# Side-chain changes in a nanobody against a multi-ubiquitin domain

The surface covered by this nanobody consisted of a helical stretch rich in small and nonpolar residues, together with the strands and loops around it. It belonged to a multi-ubiquitin domain-containing protein from Micrococcales, and the sequence used may represent a single domain. All structures were computed, and effects on binding were estimated from those models rather than measured.

Target: MSAEASKKPDNPSTYEIVVNGQLKEVPAATVTYASVGAIAFPEHAGNGDITFVITYRKAHEPKEGSLTEGGTVEVKHRGTVFNVTFTRRS

Starting nanobody: QVQLQESGGGLVQPGGSLRLSCAASGRLSDYFEVSWFRQAPGKEREFVATAVIRSGKTFYADSVQGRFTVSRDNAKNTVYLQMNSLKPEDTAVYYCAILGRDSGGGAVWYWGQGTQVTVSS

Predicted structure:
Amino acid sequence: MSAEASKKPDNPSTYEIVVNGQLKEVPAATVTYASVGAIAFPEHAGNGDITFVITYRKAHEPKEGSLTEGGTVEVKHRGTVFNVTFTRRS
Amino acid sequence: QVQLQESGGGLVQPGGSLRLSCAASGRLSDYFEVSWFRQAPGKEREFVATAVIRSGKTFYADSVQGRFTVSRDNAKNTVYLQMNSLKPEDTAVYYCAILGRDSGGGAVWYWGQGTQVTVSS
């Protein structure tokens, strides 16, 4: 248990999301495909041979779905969840 | 640890232009994304623009698409936001942000202090 997990004040200017089970902080409600992919798999960020497969739930409308390249998700201040995997071009 | 310093803000009339700069302490090529955000008084901080470092791809909020351009100069470790056709609703503190690695190898956002842009007739 980290010291930051003890208690944070609720602040409307901060956003906490869950990416592959890990709590992450993002700067604004709008998150991009590229940023979520890099958060989940930093070693594959920006790699043209990698396609991230991203699903989300507990977001703003749409509340759940897939996040594809060129797309964005509007996250809540807390509770939005991303699951990220990747595929490699053969 | 990444440190960021924004500059170039100011007062401008509607229809005018400004270019914001963001100097980074590390090499831009080591980062994942370089982004601009803004926050108007009484409002939530909102996404403006981003550039994916490795691919060079850019993304813009709908409200600024076609008017703002993000760019960078890797040799100077500096990110730019060119803002054209400015409107009163663009008035905000503008923040540079970089998605980079933390000490544990994970991805984390680093922030600048912000620069004020005021668009007023």
């Amino acid at each position: 248990m980290s010291a930051e997990a003890s208690k944070k004040p609720d602040n409307p200017s901060t956003y906490e999301i869950v990416v592959n089970g890990q709590l992450k902080e993002v700067p604004a409600a709008t998150v991009t495909y590229a940023s979520v992919g890099a958060i989940a798999f930093p070693e594959h960020a920006g790699n043209g041979d990698i396609t991230f497969v991203i699903t989300y739930r507990k977001a703003h409308e749409p509340k759940e779905g897939s996040l594809t390249e060129g797309g964005t998700v509007e996250v809540k201040h807390r509770g939005t969840v991303f699951n990220v995997t990747f595929t490699r071009r053969s | 640890q990444v440190q960021l310093q924004e500059s170039g803000g100011g007062l401008v009339q509607p229809g005018g232009s400004l270019r914001l700069s963001c100097a980074a302490s590390g090499r831009l090529s080591d980062y994942f994304e370089v982004s601009w955000f803004r926050q108007a008084p009484g409002k939530e901080r909102e996404f403006v623009a981003t550039a994916v470092i490795r691919s060079g791809k850019t993304f813009y909020a709908d409200s600024v698409q076609g008017r703002f351009t993000v760019s960078r100069d890797n040799a100077k470790n500096t990110v730019y936001l060119q803002m054209n056709s400015l409107k009163p609703e663009d008035t905000a503190v503008y923040y540079c942000a970089i998605l980079g690695r933390d000490s544990g190898g994970g991805a984390v956002w680093y922030w600048g202090q912000g620069t004020q842009v005021t668009v007023s007739s």

Residues were numbered sequentially along each chain, not by an antibody scheme. The nanobody's CDR1 lay against the target helix, CDR2 reached the loops at target G46 and E69, and CDR3 covered target V26, P27, S35 and I39. Framework residues also met target P27, A28, T30 and T32. Each trial altered the best design so far, called the reference.

## Trial 1: F32V

With F32V in place, the binder appeared to underperform the reference in the prediction. In CDR1, F32 had rested against target A38, P42 and A45. Valine lost P42, and the neighboring binder residue E33 gave up its contact with target A34 and its hydrogen bond to the S35 backbone. Valine was probably too short to span this nonpolar patch, and F32 was retained.

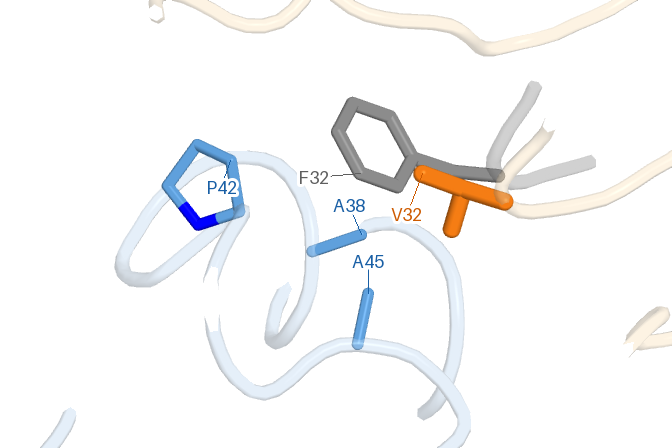
F32V beside target A38, P42 and A45, with the old side chain gray, the new one orange and target residues blue. Here and below, any dashes link polar atoms that lie close in one sampled model; the text goes by what most predictions agree on, which may be fewer bonds.

## Trial 2: R101E

With R101E, the predicted binding ranked alongside that of the reference. R101 in CDR3 had only grazed target P42 and E43, and glutamate made no lasting contact. Binder W109 also lost target V26. The tolerance of a charge reversal suggested that position 101 contributed little here, and the reference was kept.

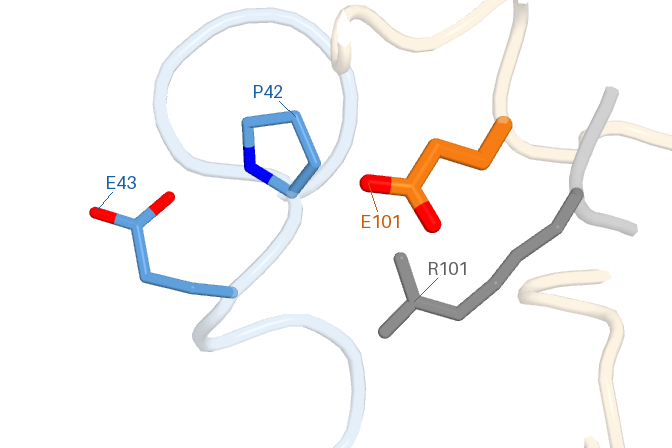
R101E with target P42 and E43.

## Trial 3: F32I/K57R

Engineering in F32I/K57R was predicted to give the target a looser partner. Isoleucine only brushed target A38, P42 and A45. In CDR2, arginine preserved the salt bridge from position 57 to target E69, while binder R101 gained contact with target P42. Poor packing by isoleucine, β-branched like valine, was the likelier cause, although the changes were not tested separately. Neither was kept.

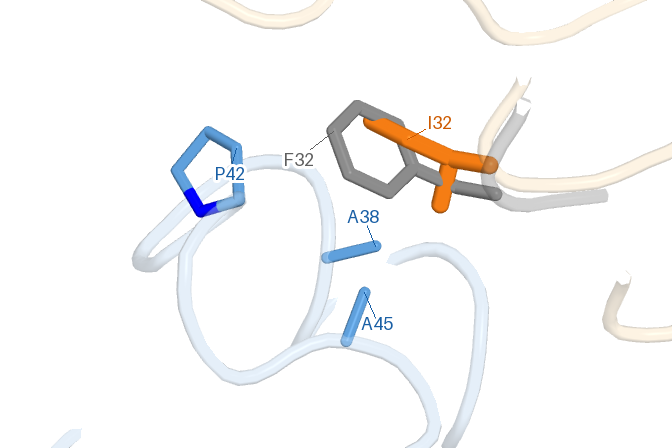
F32I with target A38, P42 and A45.

## Trial 4: G106S

Modelling G106S suggested unchanged binding. This CDR3 position exchanged a marginal contact with target P42 for an equally faint one with K24. Binder R101 gained packing and a hydrogen bond at target P42, while framework F47 lost target T32. These differences may have offset one another, and glycine stayed.

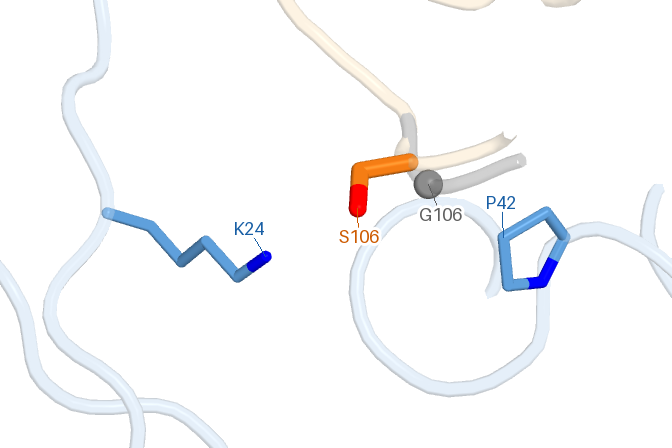
G106S with target K24 and P42.

## Trial 5: G100S

With G100S in place, the modelled binder appeared to match the reference. Neither residue at this CDR3 position engaged the target consistently, so the added hydroxyl had no evident partner there. Binder E33 lost target A34 and binder F47 lost target T32, at no apparent cost. The change was not adopted.

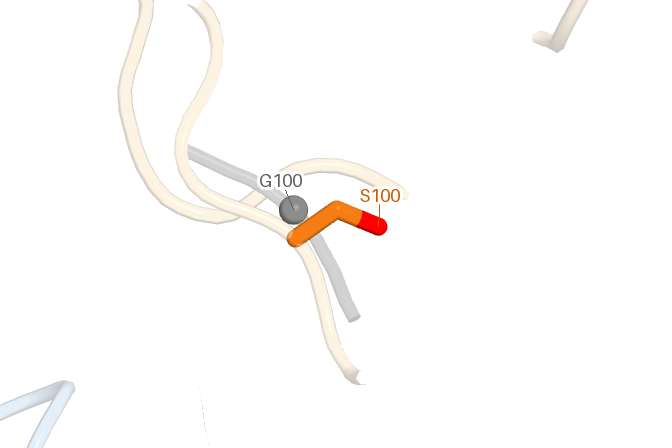
G100S, with no target residue near enough to be drawn.

## Trial 6: L99V

The L99V variant likely ranked below the reference in predicted binding. L99 in CDR3 had leaned on target S35 and I39, but valine held neither. The nanobody settled differently, with its W109 losing target V26 and its R101 gaining target P42. Leucine's extra carbon seemed necessary to reach the helix, and L99 was retained.

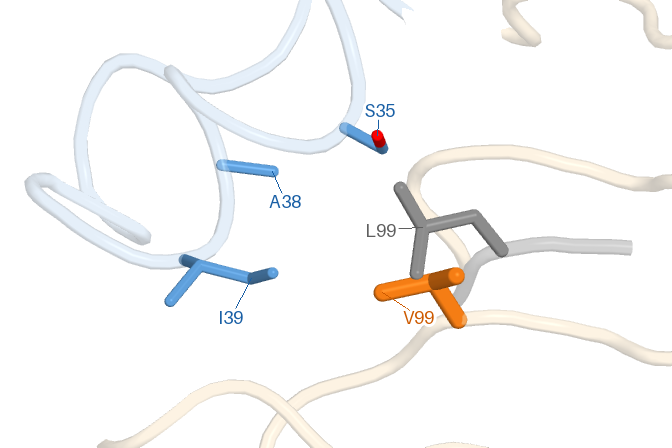
L99V with target S35, A38 and I39.

## Trial 7: A107Y

A107Y was predicted to leave the target with an equally tight partner. Tyrosine preserved this CDR3 position's contact with target I39 and added a hydrogen bond to the E25 backbone. The binder moved, gaining contacts at target P9, P42 and E43, but its E33, L99 and W109 lost target A34, I39 and V26, respectively. The larger ring apparently traded old contacts for new, and alanine stayed.

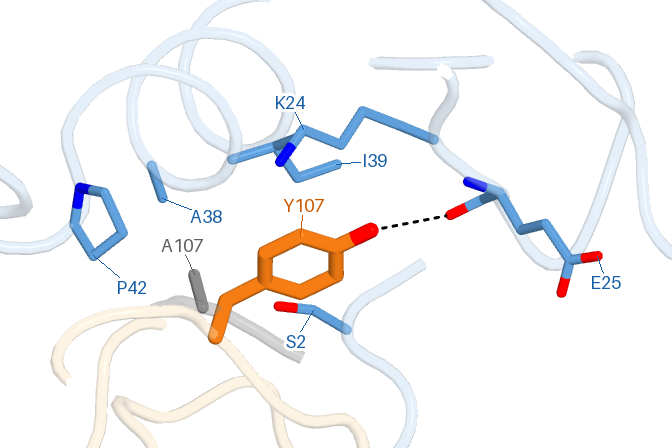
A107Y with target S2, K24, E25, A38, I39 and P42.

## Trial 8: W109L

Modelling W109L suggested far poorer binding. The tryptophan in CDR3 had covered target V26 and P27, and with leucine the nanobody could not be placed reliably on the target. No new contacts could therefore be interpreted, but hydrophobicity alone seemed an inadequate substitute for the broad indole ring. W109 was retained.

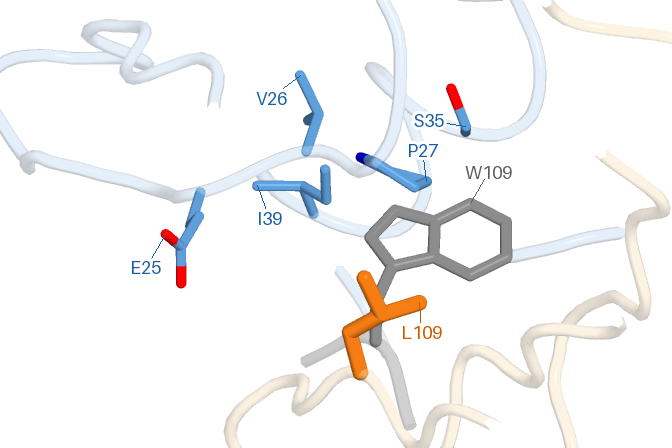
W109L laid onto the earlier design's pose, with target E25, V26, P27, S35 and I39.

## Trial 9: F59I

With F59I in place, the binder appeared to outbind the reference in the prediction. F59 in CDR2 had lain against target G70, whereas isoleucine met target T32, which binder F47 released. Binder V52 replaced E33 against target A34, and binder R101 formed a hydrogen bond to the target P42 backbone. The compact aliphatic side chain may have fitted the threonine better than the ring had fitted the glycine. This variant became the reference.

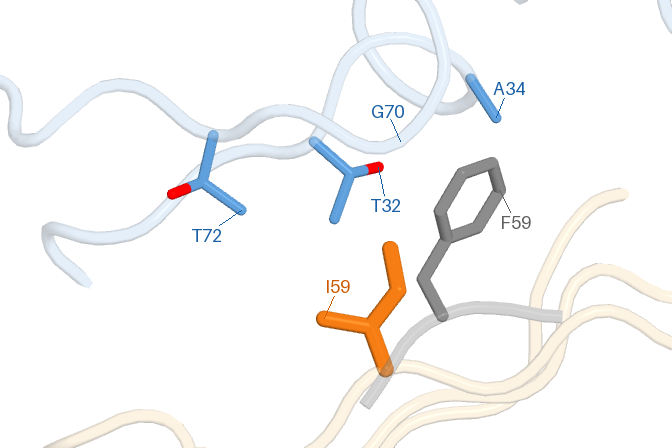
F59I with target T32, A34, G70 and T72.

## Trial 10: F32L

With F32L, the predicted binding ranked above that of the reference. Leucine released target A38 but held P42 and A45. Binder E33, F47 and R54 picked up target A34, T32 and N47, respectively. In exchange, binder V52 left target A34, and hydrogen bonds to target T32 and P42 disappeared.

Leucine branches farther from the backbone than valine or isoleucine, which may have let it reach P42 with less bulk than phenylalanine. The reference now carried F32L/F59I.

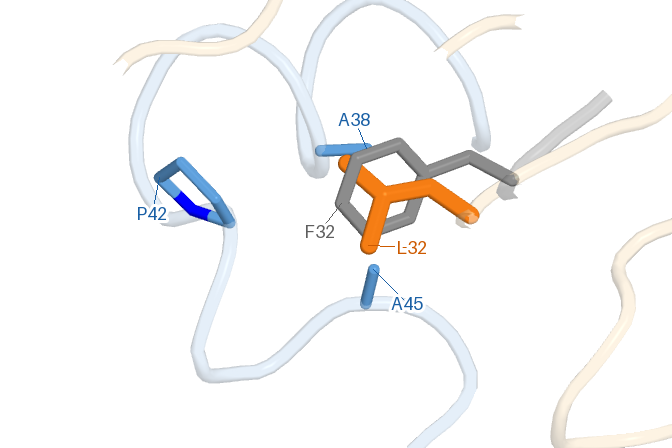
F32L with target A38, P42 and A45.

## Trial 11: V108L

Introducing V108L was expected to leave the binder's grip on the target unchanged. V108 in CDR3 had only skimmed target K7, and leucine formed no persistent contact. A longer aliphatic side chain apparently found nothing to bury against, so the reference stood.

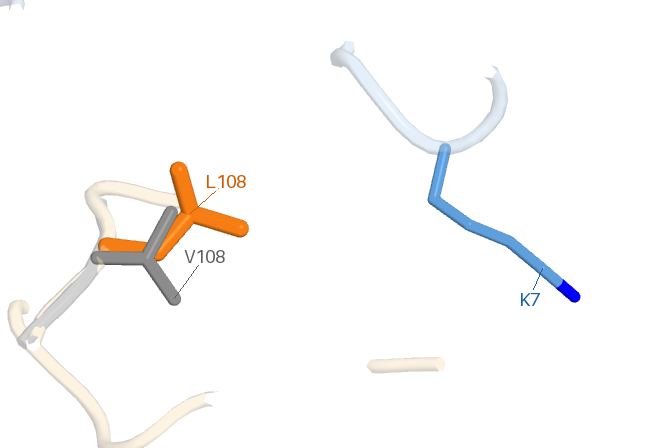
V108L with target K7.

## Trial 12: V108Y

Modelling V108Y suggested no change in binding. Tyrosine likewise found no regular partner on the target. Binder E33 gained a hydrogen bond to target S35 and binder R45 met target P12, while binder L99 lost target S35. Added bulk at position 108 again seemed to offer nothing, and it was not kept.

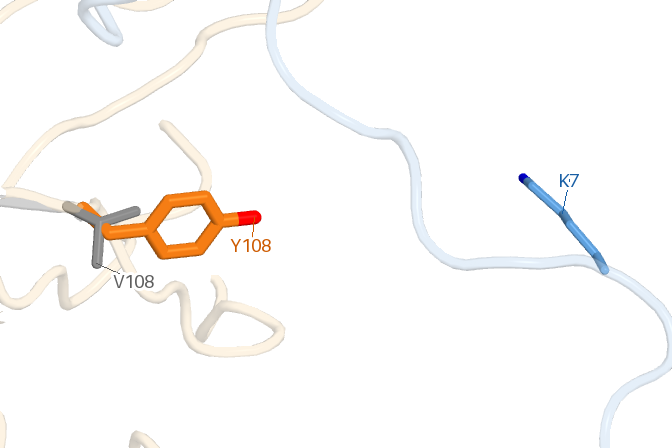
V108Y with target K7.

## Trial 13: G100T/V108D

With G100T/V108D in place, the modelled binder appeared to outbind the reference. T100, like glycine, stayed clear of the target, but D108 formed a salt bridge with target K24, as did the existing binder residue D102. Binder R45 and R101 gained packing against target P27 and E43, respectively, while binder A107 left target I39.

Charge pairing with the lysine was a plausible explanation, but threonine might also have shaped CDR3, and neither change was tested alone. Both joined the reference.

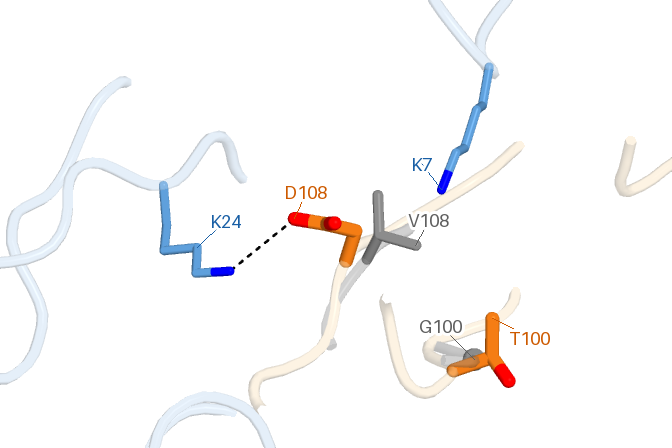
V108D and G100T with target K7 and K24.

## Trial 14: E33M/W109K

The E33M/W109K variant ranked far below the reference in predicted binding, and no dependable arrangement of the complex emerged. Binder E33 had touched target A34 and S35 and hydrogen-bonded to the S35 backbone, while W109 had covered target V26 and P27. Given trial 8, losing tryptophan might have sufficed, but the effect of methionine remained unknown. Both changes were discarded.

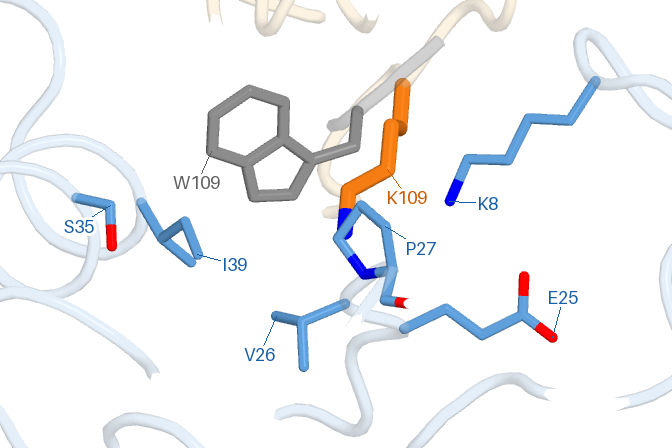
W109K laid onto the earlier design's pose, with target K8, E25, V26, P27, S35 and I39.

## Trial 15: K57I

Engineering in K57I was predicted to make the binder a looser partner. The salt bridge to target E69 vanished, and isoleucine offered no contact in its place. With the other contacts preserved, the loss of this charge pair was the most direct explanation. Lysine was retained.

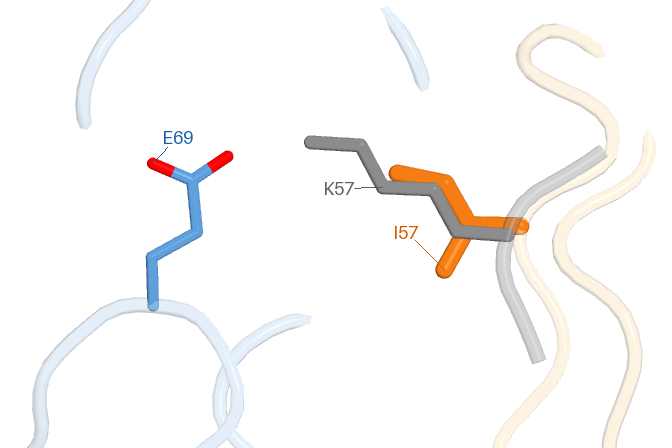
K57I with target E69.

## Trial 16: W109E

Modelling W109E suggested far poorer binding. Glutamate still touched target P27 but not V26, and binder L99 lost target S35. Each of those contacts had lapsed before without penalty, so the deficit more likely reflected replacing a large ring with a smaller, charged group on a nonpolar surface. The reference was kept.

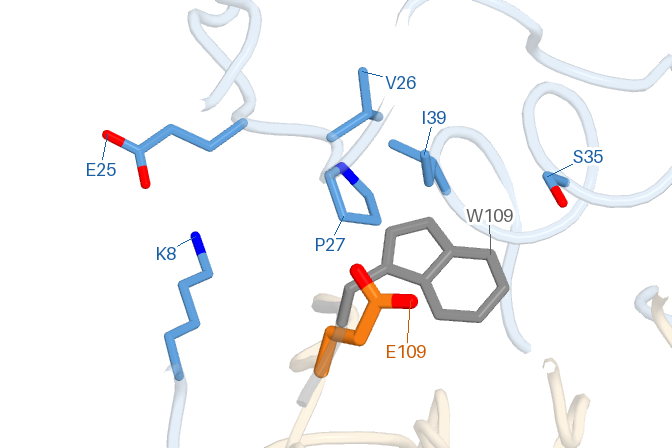
W109E with target K8, E25, V26, P27, S35 and I39.

## Trial 17: V52F/R54T

With V52F/R54T in place, the binder appeared to fall far short of the reference in the prediction. In CDR2, F52 pressed on target A34, which valine had only brushed. T54 merely grazed target A45 and G46, where arginine had lain along G46 and N47. Despite gains at target S35 and P42, binder E33, F47 and L99 lost packing against target A34, T30 and S35, respectively. Crowding by the ring, loss of arginine's reach, or both could have been responsible, and neither change was kept.

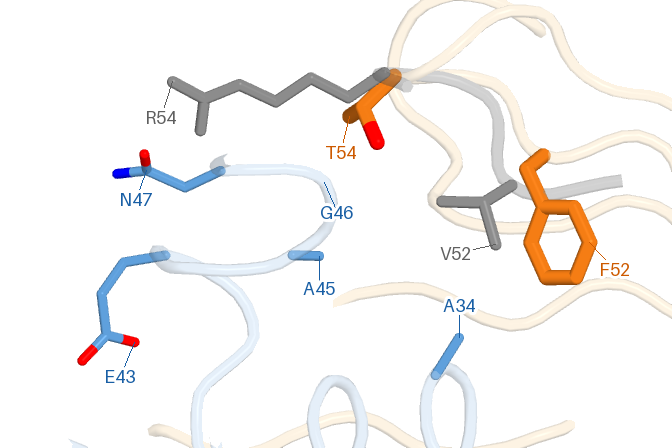
R54T and V52F with target A34, E43, A45, G46 and N47.

## The final design

The best design was that of trial 13, carrying F32L/F59I/G100T/V108D. Its interface was modelled with confidence, and its predicted binding was far better than that of the starting nanobody.

Final nanobody: QVQLQESGGGLVQPGGSLRLSCAASGRLSDYLEVSWFRQAPGKEREFVATAVIRSGKTIYADSVQGRFTVSRDNAKNTVYLQMNSLKPEDTAVYYCAILTRDSGGGADWYWGQGTQVTVSS

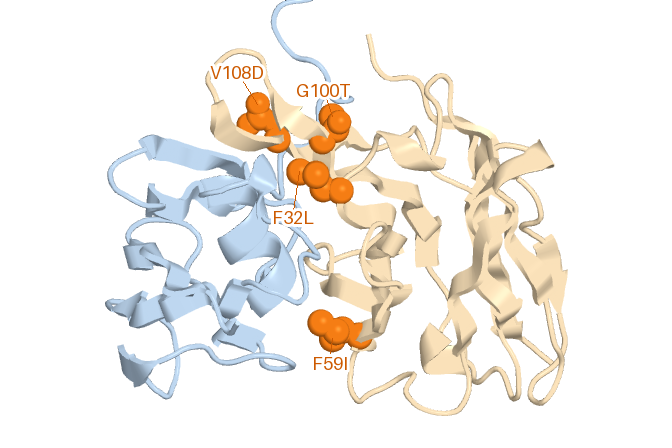
The whole final complex, with the target pale blue, the binder pale orange and side chains that differ from the start as orange spheres.

## What the target wants from a binder

The predictions favored well-fitted nonpolar side chains, above all tryptophan at binder position 109 over target V26 and P27. They also favored leucine at 99 against target S35 and I39, leucine at 32 against target P42 and A45, and isoleucine at 59 against target T32. Binder E33 and framework residues F37, R45, F47 and W111 supplied further contacts, though their individual contributions were not established.

Among charged groups, the models favored a positive side chain at binder position 57 for target E69. Aspartates at binder positions 102 and 108 paired with target K24, although the predicted gain from D108 was seen only together with T100.

The predictions argued against replacing W109, placing valine at 32 or 99, removing the charge at 57, or introducing the pairs F32I/K57R and V52F/R54T. The changes tried at binder positions 101, 106 and 107, and larger uncharged side chains at 108, brought no predicted benefit.